The site on this target, a peptidase inhibitor of family I36 from Nonomuraea, posed a mixed chemical problem. Its strands and loops presented tyrosine rings, aliphatic side chains, exposed backbone groups and positively charged arginines, so a binder had to cover nonpolar surface without leaving the neighboring polar groups unsatisfied.

Target sequence: MKIKSKLVAATAIALSTVATVSAQPAAAAVCPTGYVCLQPSAASARPVLVKEGDSRSFSSGLKVGQVSNQTSVAYCVTSTPYSYALSARQAATRAHTVLSVRPGRVCPA

Starting minibinder, 88 residues: DFKEFMKLFKMAKRQVKILKKEIEEFGGSNDAMINIMFQNLKNIVEEMEKLYKEMKKNGADKKKMKKLFRLFRIAKKWEKKIQKELLA

This is the structural model for those sequences.
């Protein structure tokens, strides 16, 4: 039964790690208002902060476990396997690789 | 712009394919990532409607406008179908 590996996605609910581990770097525990925060998957990596209105690209891609949009505008997150639009005050908590972020409501998939 | 509308339609189509796979795999209206992807689909369809209205207001060719309306209706049907699946 190969399908039951998706119950491991309930481990994604342990994504409340923001509440437990992220207390160490302030940006990881709390994404400052006015920023998009990208939490790298690498152990002990500090979040990358992108100020509202700015765009940021990652030439080799940034492997993240979370992207949090604490700005007042939607951000288009270009990523693999899927790109998405992240509304104001939303977070995407999954392992993925971010190629870029930029303001925008509509994101090419 | 007709070209931009066609781009939006292609994006909606791709988003729908991704959503169907994710709903099947994760089964759920409560998955935050599925809801984020669905919001992107809704945003795409809204942008298609906005662009259609602008082109109609600007007197775009009637034959092109009939095609665009048909494609918008298709994308809207996709959105409604995904909405029903998320509420099931």
């Amino acid at each position: 039964m190969k399908i039951k590996s998706k119950l491991v996605a309930a481990t994604a609910i342990a994504l409340s790690t923001v509440a437990t581990v992220s207390a160490q770097p302030a940006a990881a525990a709390v994404c400052p208002t006015g920023y998009v925060c990208l939490q790298p998957s690498a152990a002990s990596a500090r979040p990358v902060l992108v100020k509202e209105g700015d765009s940021r690209s990652f030439s080799s891609g940034l492997k993240v476990g979370q992207v949090s949009n604490q700005t007042s505008v939607a951000y288009c997150v270009t990523s693999t396997p899927y790109s998405y639009a992240l509304s104001a005050r939303q977070a995407a908590t999954r392992a993925h690789t971010v190629l870029s972020v930029r303001p925008g409501r509509v994101c090419p998939a | 712009d007709f070209k931009e509308f066609m781009k939006l339609f292609k994006m909606a189509k791709r988003q729908v394919k991704i959503l169907k796979k994710e709903i099947e795999e994760f089964g759920g209206s409560n998955d935050a990532m599925i809801n984020i992807m669905f919001q992107n689909l809704k945003n795409i369809v809204e942008e298609m409607e906005k662009l259609y209205k602008e082109m109609k207001k600007n007197g775009a060719d009637k034959k092109k406008m009939k095609k665009l309306f048909r494609l918008f209706r298709i994308a809207k049907k996709w959105e409604k179908k995904i909405q029903k699946e998320l509420l099931a």

All structures and effects on binding described here were computed rather than measured, and they may be mistaken.

In the starting model, the binder's first helix laid Ile18 and Glu22 against target Tyr82, while binder Glu22, Phe26 and the loop residue Asp31 gathered around target Arg94. From the second helix, Met33 and Ile36 covered target Tyr84, Asn40 met target Ala85 and Cys107, and Asn43 and Glu46 engaged target Arg105. Every mutation was made in the binder, and each mutant was compared with the current lead, initially the starting design.

## Mutant 1

The complex with the binder bearing Glu25Trp+Asn43Lys was predicted to be far looser than with the current lead. Binder Glu25 had made no lasting contact, but Asn43 had hydrogen-bonded to the backbone and side chain of target Arg105. The mutant could not be placed reliably, so repulsion between the new lysine and that arginine remained an inference.

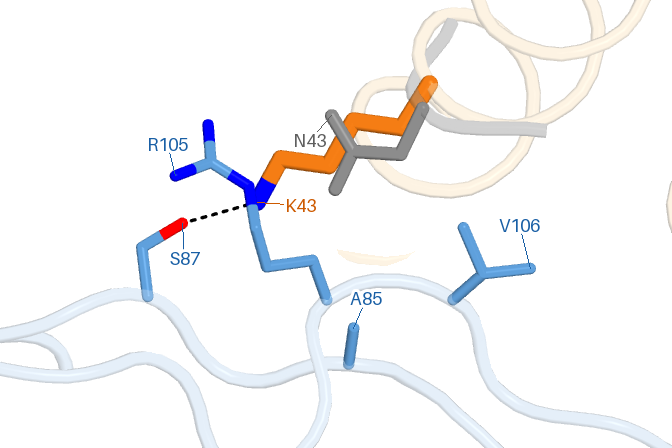
Asn43Lys beside target Ala85, Ser87, Arg105 and Val106, with the old side chain in gray, the new one in orange and target residues in blue. Dashes in these pictures mark polar contacts in a single prediction; some don't hold up in repeat predictions, and the text doesn't count them.

## Mutant 2

Where Phe26Tyr+Asp31Ser was made, predicted affinity was about preserved, and the current lead stayed. Target Arg94 lost both the ring packing from binder position 26 and the salt bridge from Asp31, while binder Met33 gained contact with target Ala92. The lost contacts were apparently either dispensable or compensated.

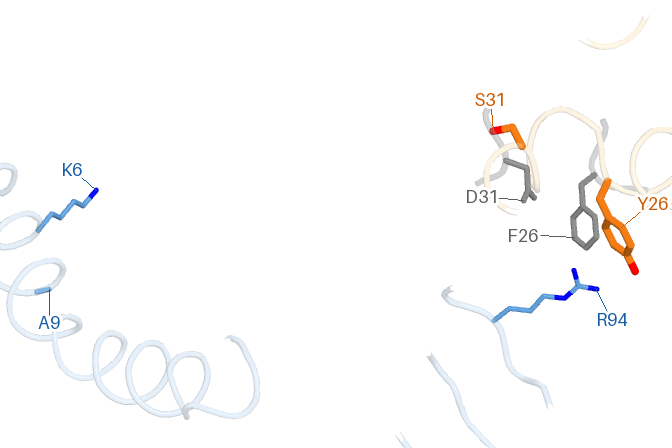
Phe26Tyr+Asp31Ser with target Lys6, Ala9 and Arg94.

## Mutant 3

Once Lys21Phe+Glu46Leu was introduced, the design was expected to be a weaker binder. Binder Lys21 had only grazed target Tyr82, whereas Glu46 had formed a salt bridge with target Arg105. Leucine could not supply that pairing, but with no dependable model of the complex, neither mutation could be singled out.

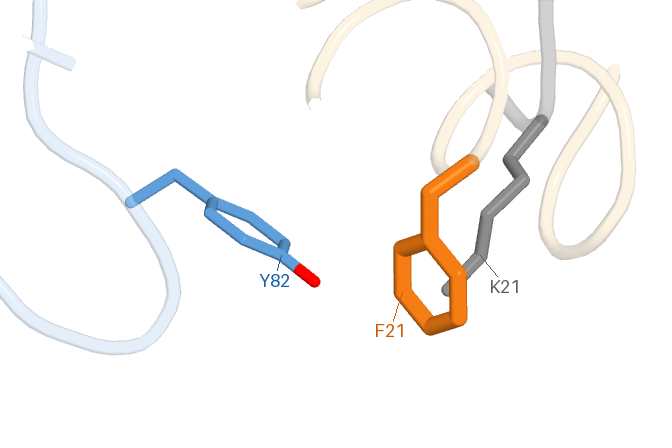
Lys21Phe near target Tyr82.

## Mutant 4

After Met37Trp+Glu46Lys, the binder was predicted to hold the target more loosely than the current lead did. Binder Met37 had rested on target Tyr82, where a rigid indole may have fitted poorly, and Lys46 reversed a charge that had complemented target Arg105. The mutant's position was too uncertain to confirm either explanation.

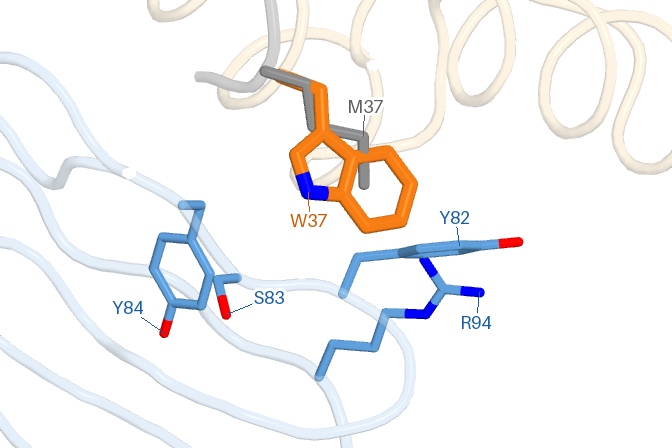
Met37Trp with target Tyr82, Ser83, Tyr84 and Arg94.

## Mutant 5

With Met33Asp+Glu46Lys, the computed complex was far looser than with the current lead. Binder Met33 had lain against target Tyr84 and Arg94. Although aspartate can pair with arginine, it probably sacrificed nonpolar cover for the tyrosine, and the charge facing target Arg105 was again reversed. No trustworthy arrangement emerged.

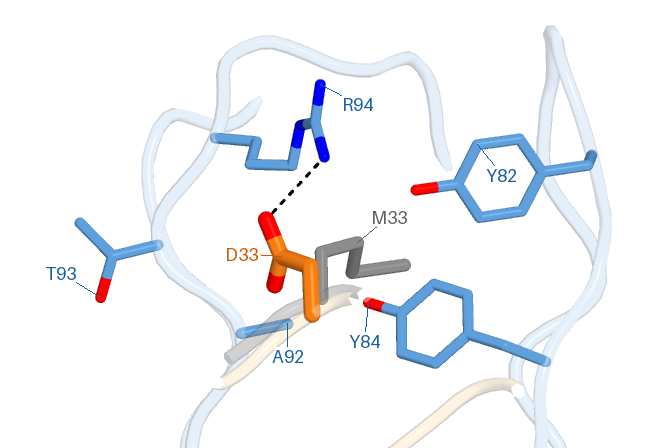
Met33Asp among target Tyr82, Tyr84, Ala92, Thr93 and Arg94.

## Mutant 6

Where Phe26Glu+Asn43His was made, modelled affinity slipped. The mutations removed the ring that had leaned on target Arg94 and the amide that had bonded to target Arg105. A negative charge and a bulkier imidazole may have been poor substitutes, although their contacts could not be established.

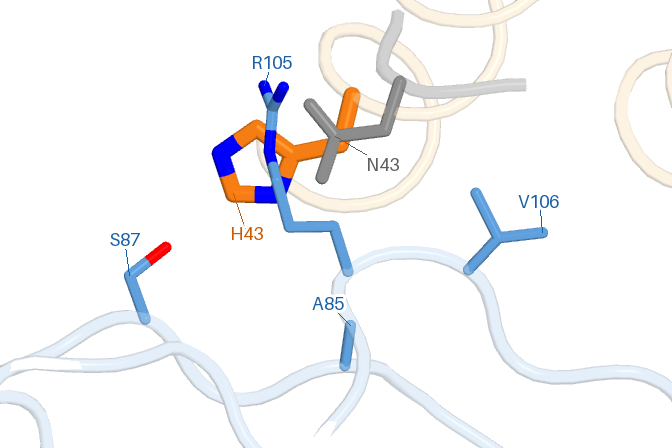
Asn43His near target Ala85, Ser87, Arg105 and Val106.

## Mutant 7

Once Glu22Arg+Gln39Met was introduced, the design became a far weaker binder in the prediction. Binder Glu22 had touched target Tyr82 and paired with target Arg94, while Gln39 had merely brushed target Ser87. Bringing two arginines together was a plausible cost, but the model gave no settled binding geometry.

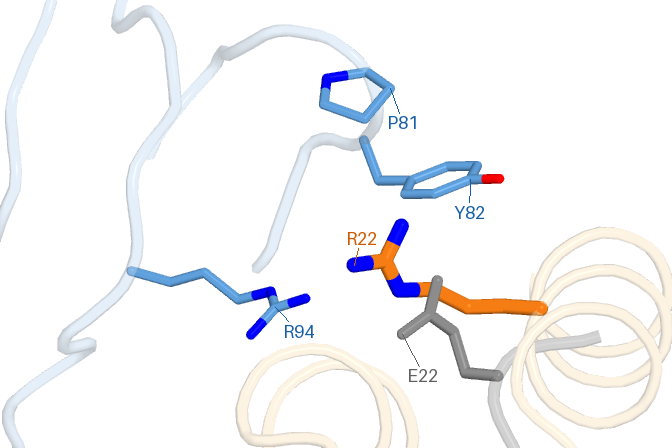
Glu22Arg with target Pro81, Tyr82 and Arg94.

## Mutant 8

After Phe26Tyr+Asn40Thr, the binder was predicted to hold the target more tightly, and this mutant became the current lead. Binder Tyr26 kept the packing on target Arg94. Binder Asn40 had touched target Ala85 and hydrogen-bonded to the backbone of target Cys107; Thr40 bonded instead to the backbone of target Ala85 and packed against both it and target Tyr84.

The binder shifted on the target, and its Arg14 stopped packing against target Ala109. Threonine's hydroxyl and methyl groups plausibly suited a strand offering both backbone and nonpolar surface, although this mutation was never tested alone.

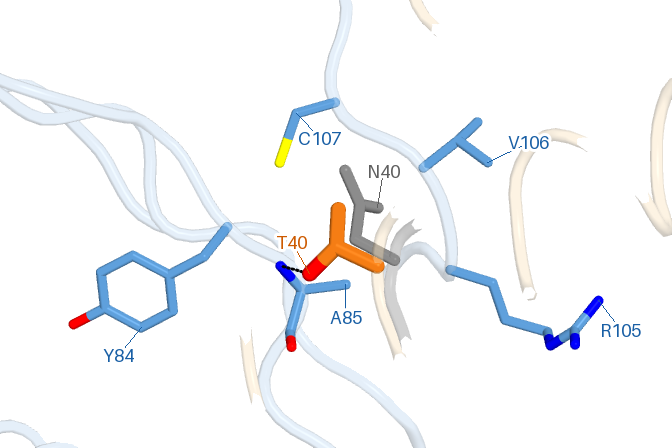
Asn40Thr among target Tyr84, Ala85, Arg105, Val106 and Cys107.

## Mutant 9

The complex with the binder bearing Gln15Tyr+Glu22Met was predicted to be far tighter, and both mutations were carried forward. Binder Gln15 had scarcely reached target Ser83, whereas Tyr15 hydrogen-bonded to the backbones of target Ser83 and Cys107 and lay against target Ala109, which binder Arg14 also regained. Binder Met22 stayed on target Tyr82 without the former salt bridge to target Arg94. The tyrosine's reach and a less polar neighbor for the target ring could both have helped.

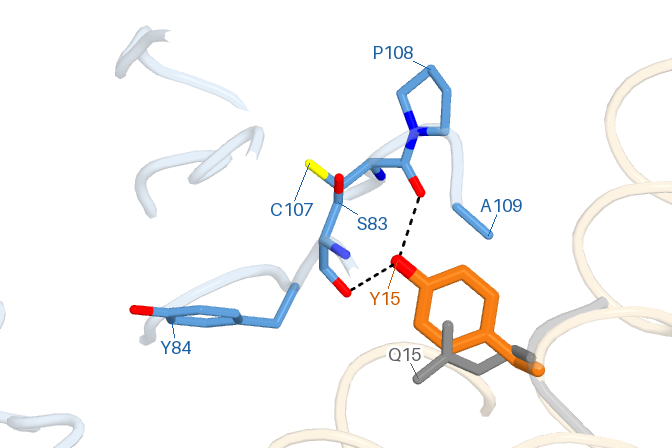
Gln15Tyr with target Ser83, Tyr84, Cys107, Pro108 and Ala109.

## Mutant 10

Where Met22Phe+Met37Trp was made, predicted affinity fell steeply. Both new rings touched target Tyr82, as the methionines had, and Trp37 added a hydrogen bond to the backbone of target Ser83, while binder Arg14 lost its packing on target Ala109. These contacts did not explain so large a decline; crowding around the target tyrosine was one possibility.

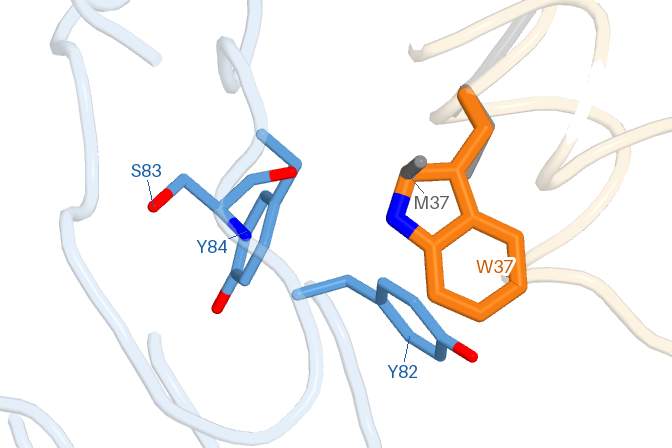
Met37Trp beside target Tyr82, Ser83 and Tyr84.

## Mutant 11

Once Ile18Glu+Asn43Glu was introduced, the design was computed to be a far weaker binder. It had no well-defined placement. A charge replaced the isoleucine that had covered target Tyr82, and glutamate at binder position 43, although opposite in charge to target Arg105, lacked asparagine's side-chain hydrogen bond donor. Either change could have been responsible.

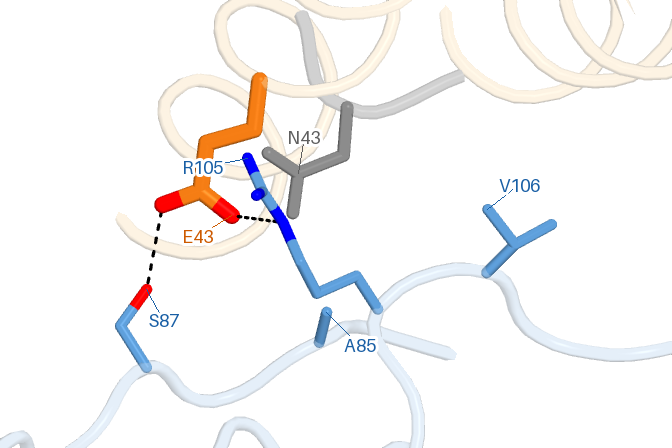
Asn43Glu near target Ala85, Ser87, Arg105 and Val106.

## Mutant 12

After Ile18Lys+Ile36Asn, the binder was expected to hold the target more loosely than the current lead did. Binder Lys18 kept contact with target Tyr82 and reached target Ala109, and binder Met11 gained target Cys107. However, Ile36 had spanned target Tyr84, Leu86 and Ala92, and Asn36 retained only the tyrosine, suggesting that a small amide covered this nonpolar patch poorly.

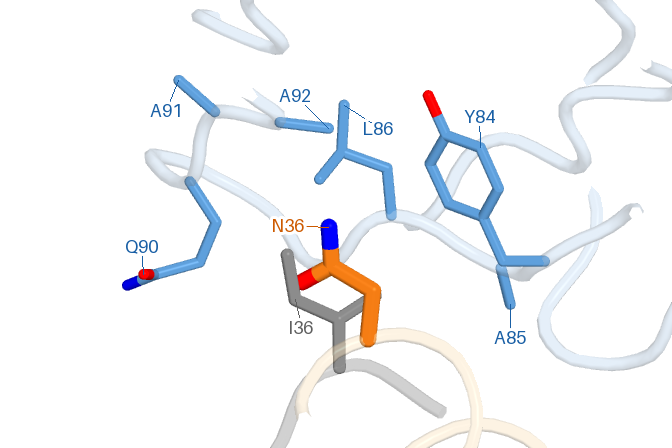
Ile36Asn with target Tyr84, Ala85, Leu86, Gln90, Ala91 and Ala92.

## Mutant 13

With Met22Ala+Glu46His, the modelled complex was tighter, and this mutant became the current lead. Binder Ala22 still touched target Tyr82, which now also received a hydrogen bond from binder Glu25 and packing from binder Tyr26. The smaller side chain may have let these neighbors close around the ring.

The gain came despite losses along the second helix. His46 made only glancing contact with target Arg105 in place of a salt bridge, binder Asn43 lost its bond to that arginine's side chain, and binder Ile44 left target Val106.

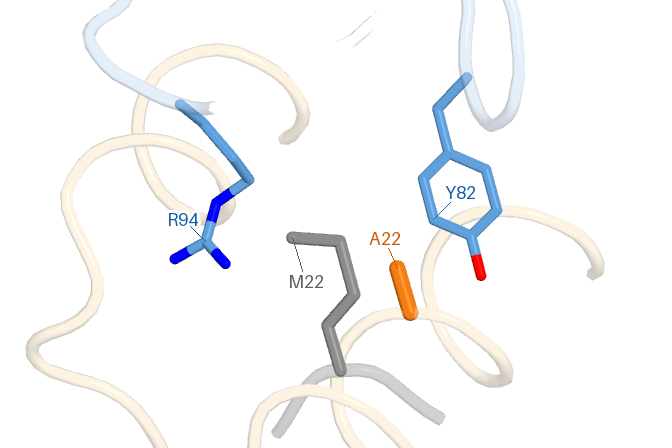
Met22Ala beside target Tyr82 and Arg94.

## Mutant 14

Where Met11Val+Ile36Met was made, computed affinity dropped sharply. Binder Met11 had only skimmed target Val106, Cys107 and Pro108, while Ile36 had fitted against target Tyr84, Leu86, Gln90 and Ala92. Both replacements were nonpolar, which suggested that shape mattered, but no reliable structure was available to locate the fault.

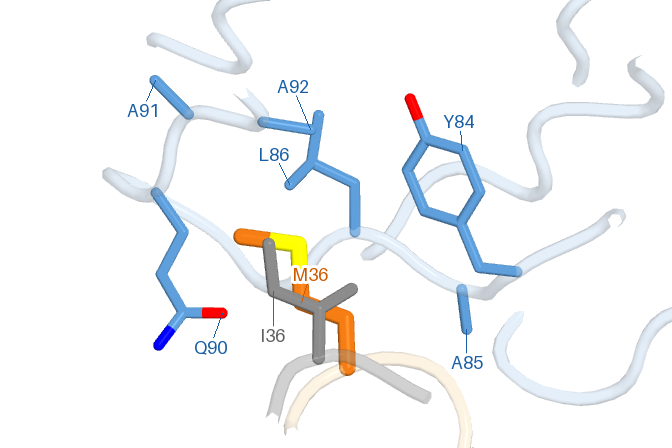
Ile36Met among target Tyr84, Ala85, Leu86, Gln90, Ala91 and Ala92.

## Mutant 15

Once Tyr15Lys+Tyr26Val was introduced, the design was predicted to be a far weaker binder. Binder Lys15 bonded to the target backbone at Ala109 instead of Ser83, and Val26 gave up the ring's contacts with target Tyr82 and Arg94, probably because it was too short. Binder Thr40 also lost target Tyr84, although binder Met11 gained target Val106.

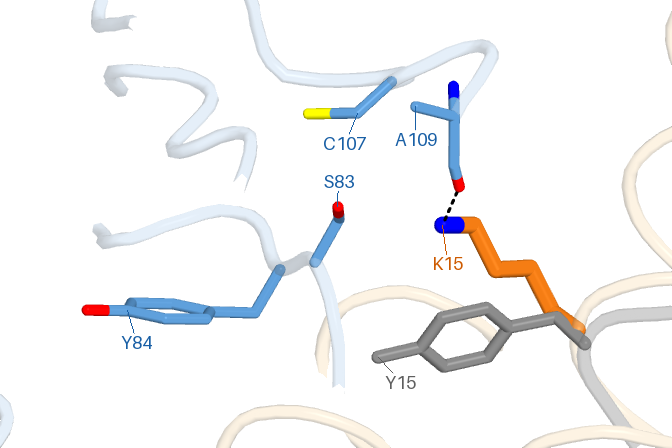
Tyr15Lys with target Ser83, Tyr84, Cys107 and Ala109.

## Mutant 16

After Tyr15Glu+Tyr26Glu, the binder's predicted hold was far looser than that of the current lead. The tyrosines had bonded to the backbone of target Ser83 and covered target Tyr82 and Arg94, respectively. Carboxylates offered neither a hydroxyl donor nor an aromatic face, a likely disadvantage, though the binding geometry remained unresolved.

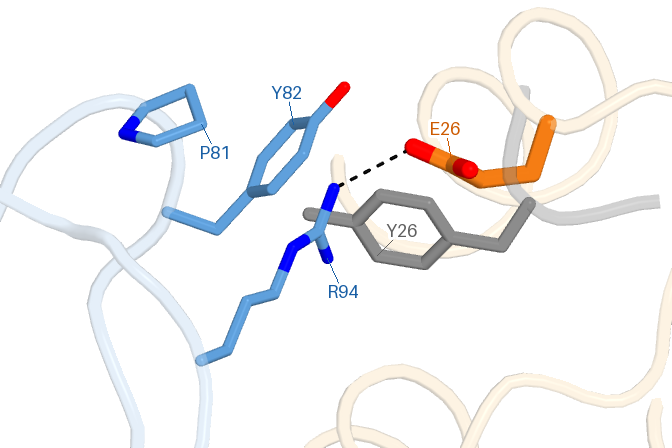
Tyr26Glu near target Pro81, Tyr82 and Arg94.

## Mutant 17

The complex with the binder bearing Tyr15Met+His46Glu was expected to be looser than with the current lead. Target Arg105 recovered its salt bridge with binder Glu46 and its side-chain bond with Asn43, and binder Met11 gained target Cys107. However, Met15 lost the backbone bond to target Ser83, and binder Tyr26 left target Tyr82. These losses apparently outweighed the restored contacts.

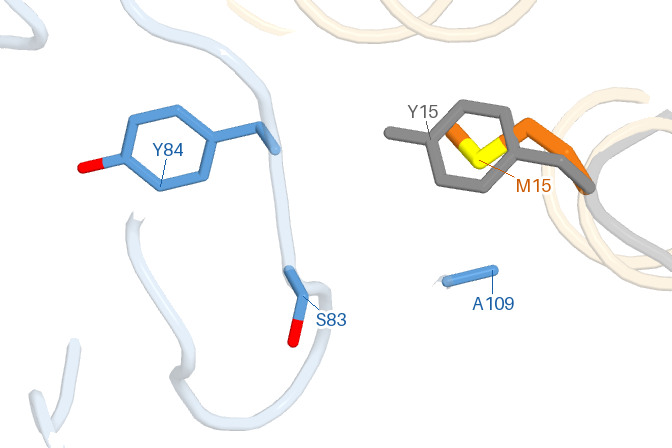
Tyr15Met beside target Ser83, Tyr84 and Ala109.

## Mutant 18

Where Ala22Leu+Glu47Asp was made, predicted affinity fell far below that of the current lead. Binder Leu22 still touched target Tyr82, but binder Glu25 and Tyr26 no longer did, consistent with bulk holding them away. The shorter Asp47 kept the salt bridge to target Arg105 but lost target Val106, and binder Thr40 left target Tyr84. Renewed contacts from binder Asn43 to target Arg105 and binder Ile44 to target Val106 evidently did not compensate.

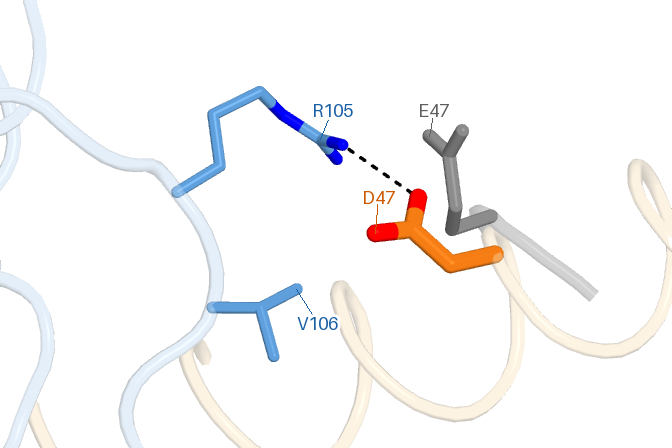
Glu47Asp with target Arg105 and Val106.

## The resulting design

The best design was mutant 13, which carried Gln15Tyr+Glu22Ala+Phe26Tyr+Asn40Thr+Glu46His. It was predicted to bind far more tightly than the starting design, and its interface was modelled with confidence.

Final sequence: DFKEFMKLFKMAKRYVKILKKAIEEYGGSNDAMINIMFQTLKNIVHEMEKLYKEMKKNGADKKKMKKLFRLFRIAKKWEKKIQKELLA

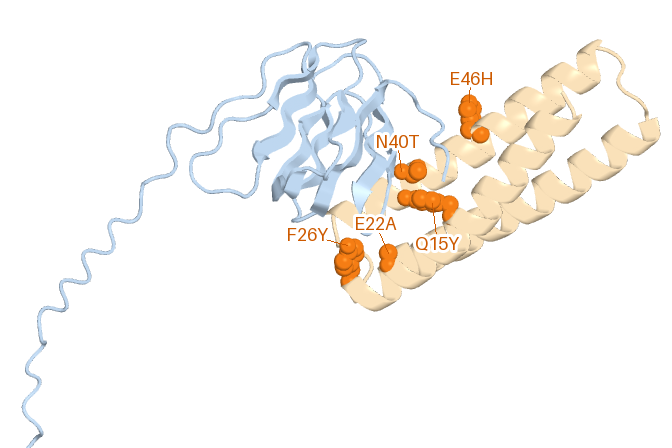
The whole final complex, with the target in pale blue, the binder in pale orange and side chains that differ from the start as orange spheres.

Because the mutations came in pairs, preferences at single positions remained inferences. On the binder's first helix, the predictions favored Tyr15 for reaching the backbone of target Ser83, and a close enclosure of target Tyr82 by nonpolar Ile18, small Ala22, hydrogen-bonding Glu25 and aromatic Tyr26, which also covered target Arg94.

On the second helix, they favored flexible Met37 against target Tyr82, nonpolar Met33 and branched Ile36 over the patch around target Tyr84, and compact polar Thr40 and Asn43 for the target backbone at Ala85 and Arg105. Binder Glu47 had both the charge for target Arg105 and the length for target Val106.

The predictions disfavored designs with bulky rings at binder positions 22 and 37, charges at 18, 33 or 43, or replacements for Tyr15, Tyr26 and Ile36. Salt bridges from positions 22 and 46 were both surrendered in improved mutants, so the models appeared to favor close packing and backbone hydrogen bonds over surrounding the target's arginines with acidic side chains.